# Nanobody substitutions against a Conexibacter EVE domain protein

The target was an EVE domain-containing protein from an unclassified Conexibacter, and the sequence used may be just one domain of it.

Target sequence: MSTTWVLTCSPENYAATRAHAFGAIGIKQRNRRRASRIAVDDRVVLYLTGLQELAASVVVTGALTPNDELIWPDRSGTIDIYPWRFPTRPEHVPDEAEWIPAATLVDALDHIQKWPRAHWTLAFQGQLRPVSAHDEQVLVERLRAAETATVGS

Starting nanobody (VHH, 121 residues): QVQLVESGGGLVQAGGSLRLSCAASGFTFGNSVMAWYRQAPGKEREWVAAISDSGGYTRYADSVKGRFTISRDNAKNTVYLQMNSLKPEDTAVYYCNVNVIYDFDYAETYWGQGTQVTVSA

Residues were numbered sequentially along each chain, not by an antibody scheme. One part of the site, facing the binder's CDR2, mixed acidic target residues (E12, E53, E96) with nonpolar ones (P11, L51, W99). Target loop residues T49 and G50 lay against CDR1, while a more basic, polar region including R30, N31, R34 and Q125 met CDR3. All structures and binding outcomes here were computed, and none was measured in an assay.

Each mutant was compared with its parent, the best design up to that point.

## Y57W

In CDR2, binder Y57 rested against target P11, E12, L51, E96 and W99. Mutant Y57W was predicted to bind about as well as the parent and was not kept. Tryptophan covered much the same surface, reached target A15 and hydrogen-bonded to E96, while binder D53 gained a backbone hydrogen bond to target E12. Either aromatic side chain apparently served this patch.

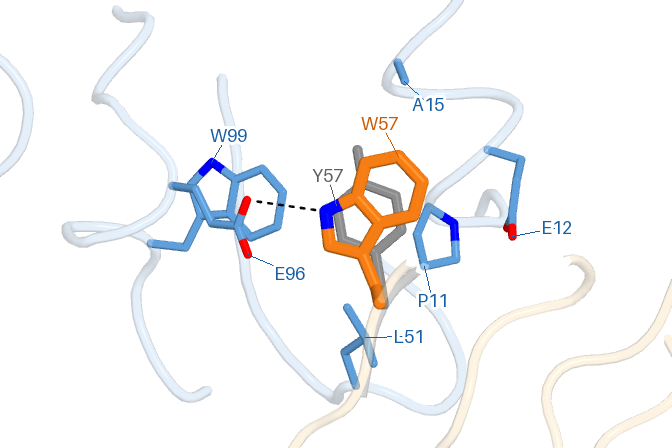
Y57W with target P11, E12, A15, L51, E96 and W99, showing the old side chain in gray, the new one in orange and target residues in blue. Throughout, dashed lines are the polar contacts of just the one model drawn; the description keeps to bonds found in a majority of the models.

## D53N

Binder D53, in CDR2, lay against target E12, placing like charges close together. The modelled result of D53N was no net effect on binding, so the parent stayed. Asparagine still touched E12, although binder Y57 no longer did. Removing the charge alone seemed to offer little.

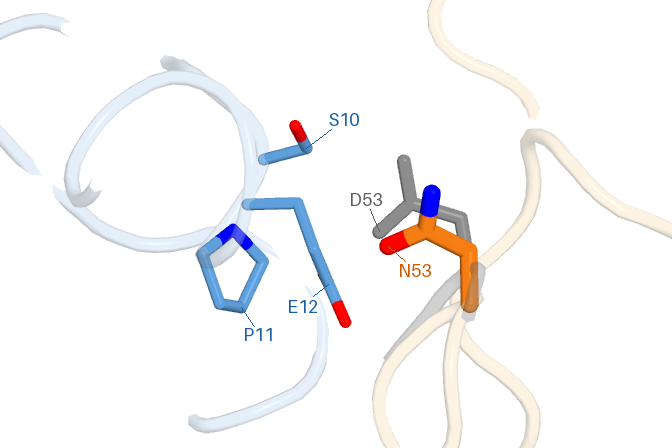
D53N beside target S10, P11 and E12.

## Y102W

Binder Y102, in CDR3, made a backbone hydrogen bond to target R30. With Y102W applied, predicted binding went down, and the mutant was dropped. It could not be placed reliably on the target, leaving its contacts unknown. The loop may have had trouble accommodating a larger ring.

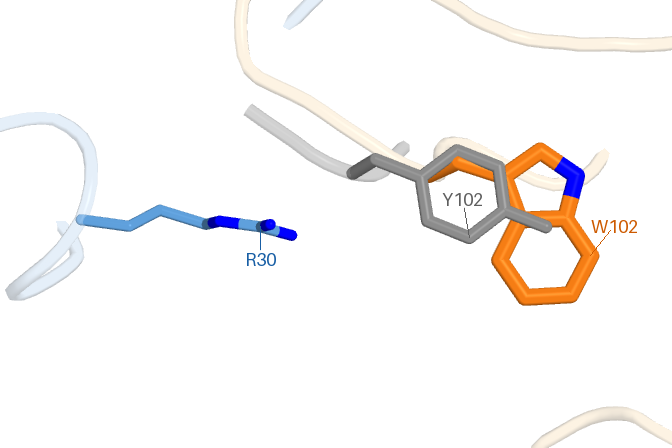
Y102W with target R30.

## Y57V

Valine replaced the binder tyrosine that lay across target P11, E12, L51, E96 and W99. Y57V was expected to weaken binding and was discarded. No dependable binding geometry emerged. Since tryptophan had been tolerated, a short branched side chain probably covered too little of the patch.

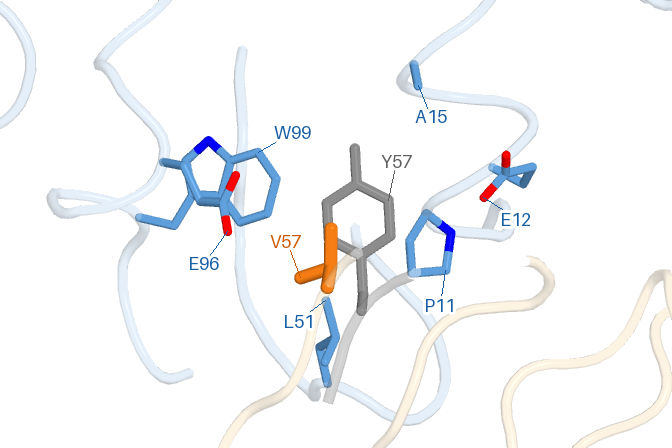
Y57V among target P11, E12, A15, L51, E96 and W99.

## R59N

Binder R59, in CDR2, leaned on target L51 and E53 and formed salt bridges with E53 and E96. Binding was computed for R59N, which hurt it, so arginine stayed. The mutant's placement was uncertain, but a short neutral amide would be unlikely to bridge those glutamates.

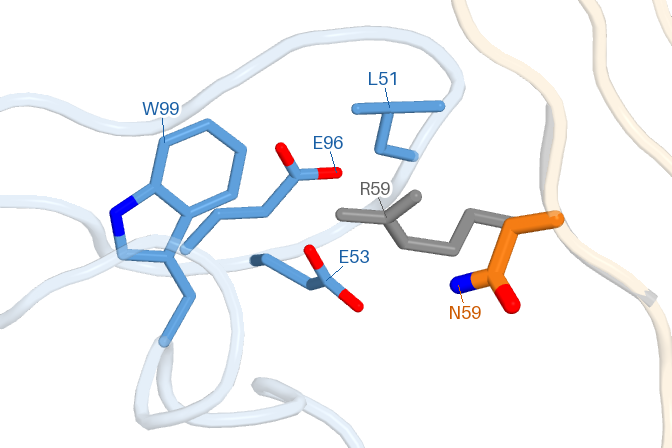
R59N laid onto the parent's pose, with target L51, E53, E96 and W99.

## R59S

Serine took the place of the same arginine, the partner of target E53 and E96. Mutant R59S behaved as a compromised binder in the prediction and was set aside. It had no trustworthy pose. A small hydroxyl presumably supplied neither the reach nor the charge of arginine.

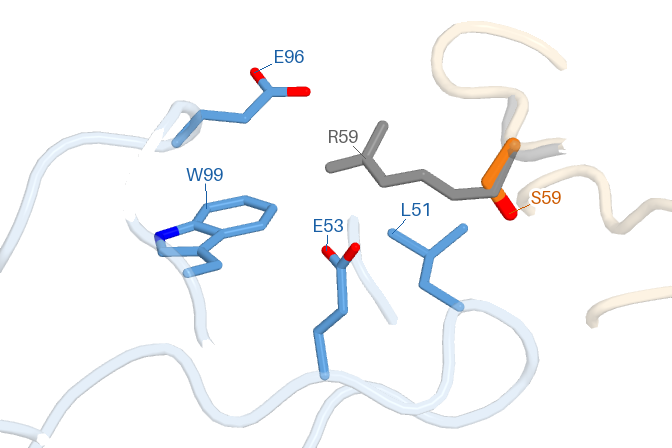
R59S superposed on the parent's pose, near target L51, E53, E96 and W99.

## R59H

R59H put an imidazole ring where the binder's arginine had met target L51, E53 and E96. What followed for predicted binding was impairment, and the parent was retained. The complex was again poorly defined. Histidine is shorter and mostly uncharged at neutral pH, so all three replacements suggested a need for a long, positive side chain.

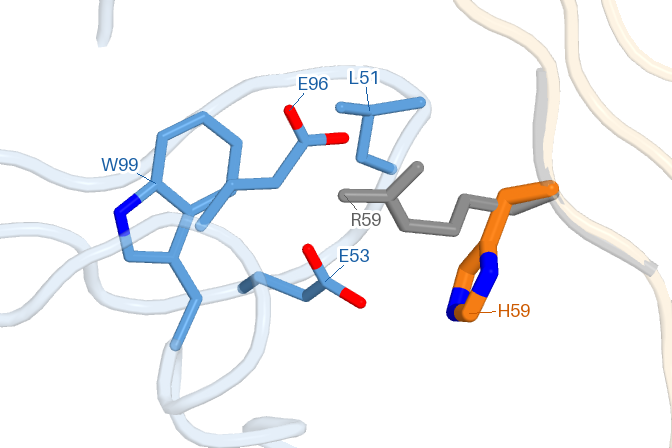
R59H overlaid on the parent's pose, with target L51, E53, E96 and W99.

## T28Y and D53S

Binder T28, in CDR1, had no consistent target contact, and D53 sat against target E12. With T28Y and D53S applied together, computed binding went up, and this mutant became the parent.

Y28 reached target loop residue R75, and S53 made hydrogen bonds to E12, including through the backbone. Binder V33 gained contact with target P11, while Y57 lost contact with E12. A ring against arginine and a hydroxyl beside glutamate were both plausible gains, but neither substitution was tested alone.

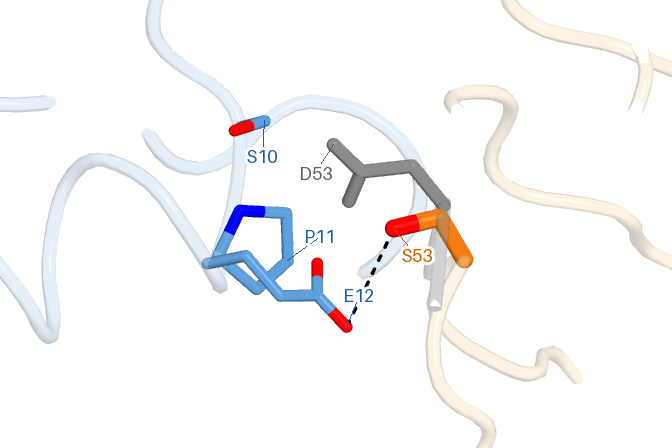
D53S with target S10, P11 and E12.

## V33I and R59S

Binder V33, in CDR1, touched target P11 and G50, while R59 still paired with target E53 and E96. V33I with R59S was expected to weaken binding greatly and was rejected. No reliable pose was found. R59S had been harmful alone, making it a likely contributor, but the role of isoleucine remained unresolved.

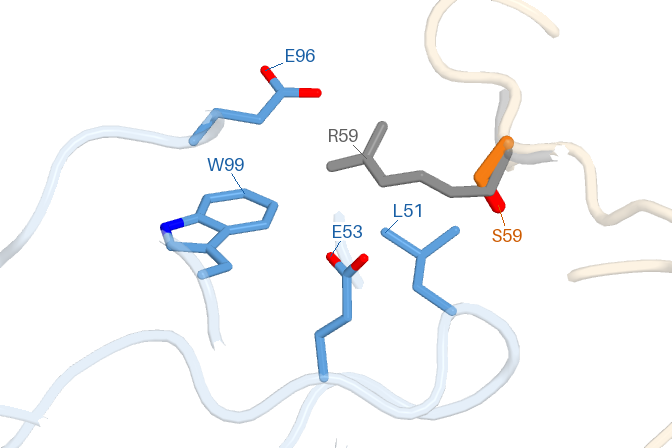
R59S in the double mutant, laid onto the parent's pose with target L51, E53, E96 and W99.

## Y102N

Asparagine replaced binder Y102, which had a backbone hydrogen bond to target R30. Binding was modelled for Y102N, which helped it by a large margin, and the substitution was carried forward.

N102 itself held no lasting target contact, but the binder shifted. Binder D105 exchanged its salt bridge with target R34 for one with K28 and gained a backbone-to-backbone hydrogen bond with G126. Binder F104 met target R30, and framework Y37 lost its hydrogen bond to target Q52. Together with Y102W, this suggested that less bulk at position 102 let CDR3 settle more favorably.

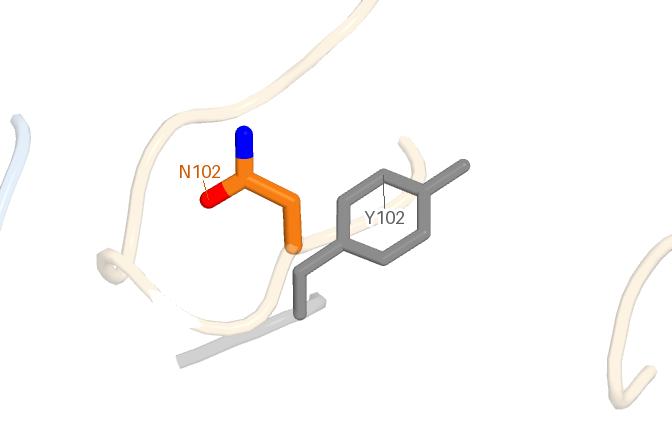
Y102N with the old binder laid onto the new pose, and no target residue near enough to draw.

## S52Y and D105Q

Binder S52, in CDR2, touched target P11 and hydrogen-bonded to E12. Binder D105 paired with target K28, hydrogen-bonded to N31 and the G126 backbone, and lay against G126 and Q127. The mutant carrying S52Y and D105Q was modelled as a severely compromised binder and was not kept. Its placement was unreliable. Crowding at position 52, loss of charge at 105, or both could have been responsible.

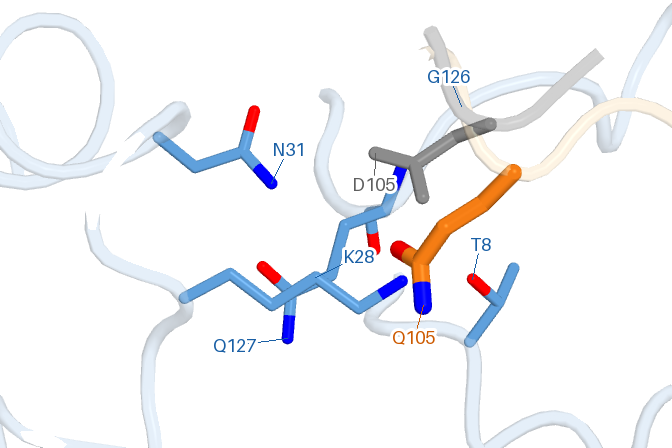
D105Q in the double mutant, laid onto the parent's pose with target T8, K28, N31, G126 and Q127.

## V33D

V33D introduced a carboxylate where the binder's valine touched target P11 and G50. The predicted consequence for binding was no net effect, so valine stayed.

D33 lay against target T49 and G50, hydrogen-bonding to T49 and the G50 backbone, but also approached the negative E12. Binder D105 gained contact with target R30 and a hydrogen bond to the Q127 backbone, while F104 lost R30. The gains and costs may have roughly cancelled.

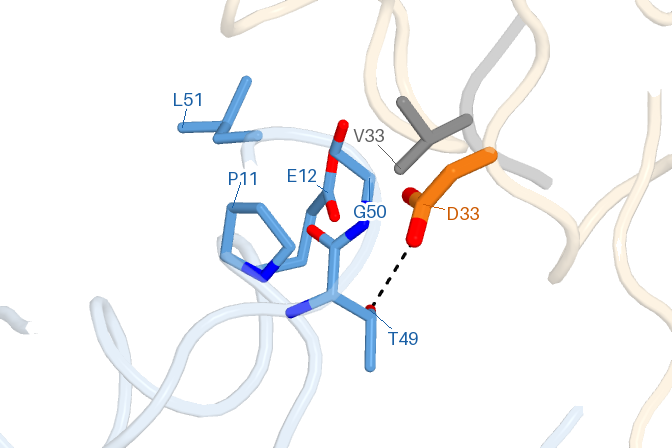
V33D among target P11, E12, T49, G50 and L51.

## S52T

Binder S52 sat against target P11 and hydrogen-bonded to E12. When S52T added a methyl group, modelled binding fell, and serine was retained. Threonine touched target P11 and L51 but lacked the E12 hydrogen bond. Binder S54 also lost its packing against E12, and Y57 against L51. The branch probably disturbed a close fit between CDR2 and the target helix.

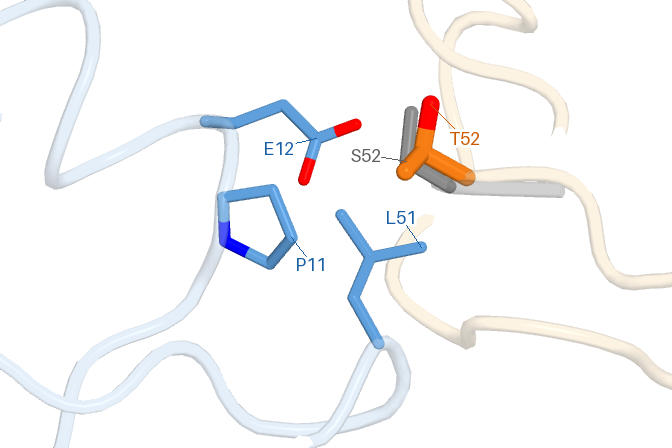
S52T beside target P11, E12 and L51.

## D105S

Binder D105 engaged target K28, N31, G126 and Q127. D105S was expected to weaken binding sharply and was discarded. Serine preserved only the backbone hydrogen bond with G126, and binder F104 lost contact with target R30. This single substitution implicated the carboxylate, with its K28 salt bridge and N31 hydrogen bond, as an anchor for CDR3.

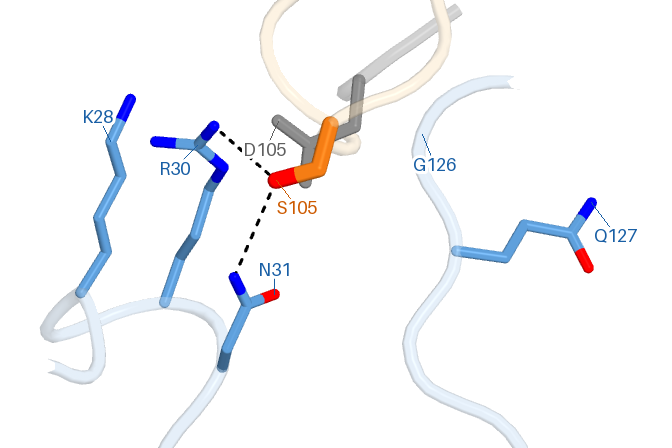
D105S with target K28, R30, N31, G126 and Q127.

## G56A

Binder G56, in CDR2, only grazed target E12. Binding was computed for G56A, which helped it, and the mutant became the parent. Alanine made equally marginal contact, so the contacts did not explain the gain. Reduced loop flexibility was one possibility.

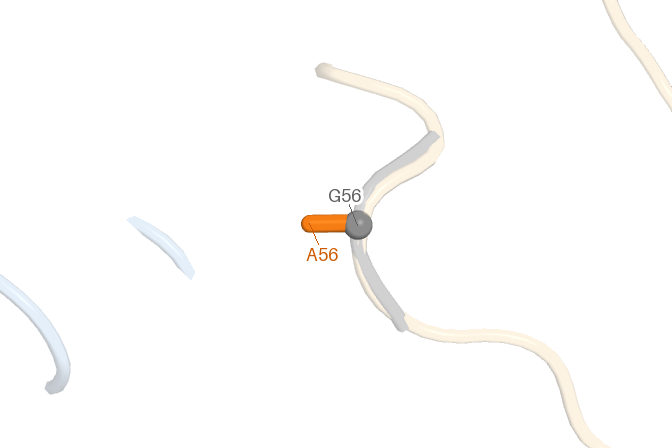
G56A, with no target residue close enough to be drawn.

## Y106R

Binder Y106, in CDR3, rested on target Q125. Mutant Y106R was predicted to be a poorer binder and was dropped. Arginine scarcely reached Q125, and neighboring D105 lost its hydrogen bond to target N31. The ring may have both covered Q125 and helped position the loop.

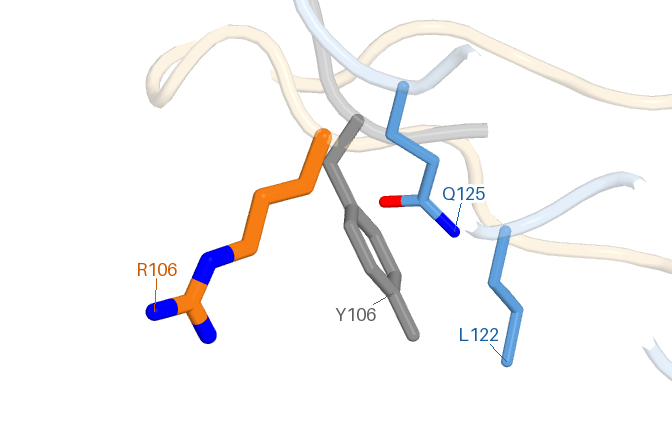
Y106R near target L122 and Q125.

## V33D on the parent carrying G56A

Aspartate again replaced binder V33, which still touched target P11 and G50. What followed for predicted binding was enhancement, and the substitution was kept.

As before, D33 hydrogen-bonded to target T49 and the G50 backbone while lying near E12, and binder D105 gained a hydrogen bond to the target's Q127 backbone. The two parents differed only by G56A, so the benefit may have depended on that background. The contacts of D33 were the same both times and did not explain the difference.

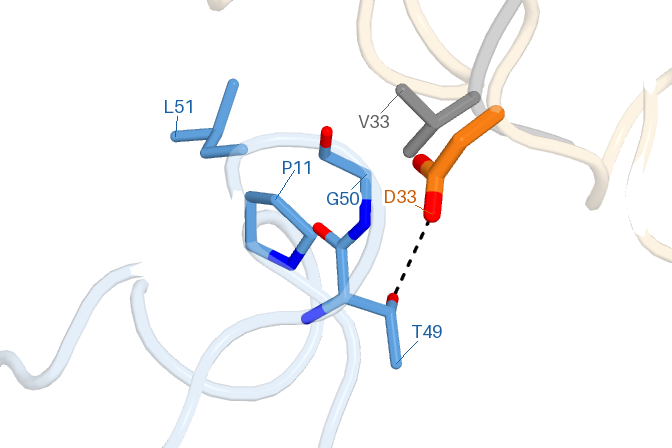
V33D with target P11, T49, G50 and L51.

## The resulting design

The best design carried T28Y, V33D, D53S, G56A and Y102N. It was predicted to bind far better than the starting nanobody, with a confidently modelled interface.

Final sequence: QVQLVESGGGLVQAGGSLRLSCAASGFYFGNSDMAWYRQAPGKEREWVAAISSSGAYTRYADSVKGRFTISRDNAKNTVYLQMNSLKPEDTAVYYCNVNVINDFDYAETYWGQGTQVTVSA

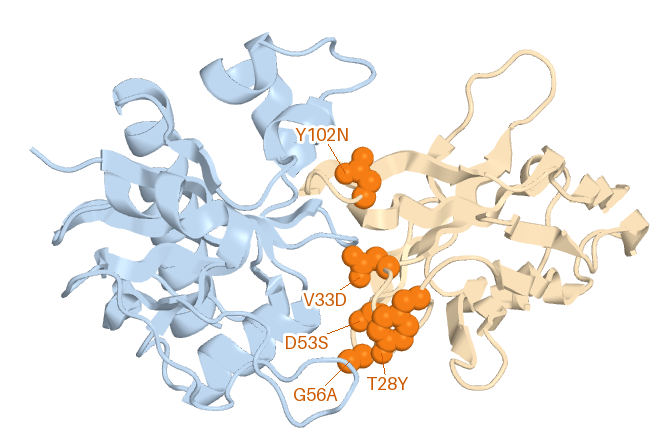
The whole final complex, with the target in pale blue, the binder in pale orange and side chains that differ from the start as orange spheres.

## What the predictions favored

On the acidic and nonpolar part of the target, the predictions favored arginine at binder position 59 to bridge target E53 and E96, and a large aromatic at 57 to cover P11, L51 and W99. Serines at binder 52, 53 and 54 supplied hydrogen bonds to target E12, although S53 was assessed only together with Y28, which lay against target R75. Alanine was preferred to glycine at binder 56. With it present, aspartate was favored at 33, facing target T49 and G50.

On the basic side, they favored aspartate at binder 105 for target K28 and N31, tyrosine at 106 against Q125, and the smaller asparagine over an aromatic at 102. The changes to avoid, by these predictions, were shortening and neutralizing R59, shrinking Y57 to valine, branching S52, enlarging position 102, removing the D105 carboxylate and exchanging Y106 for arginine.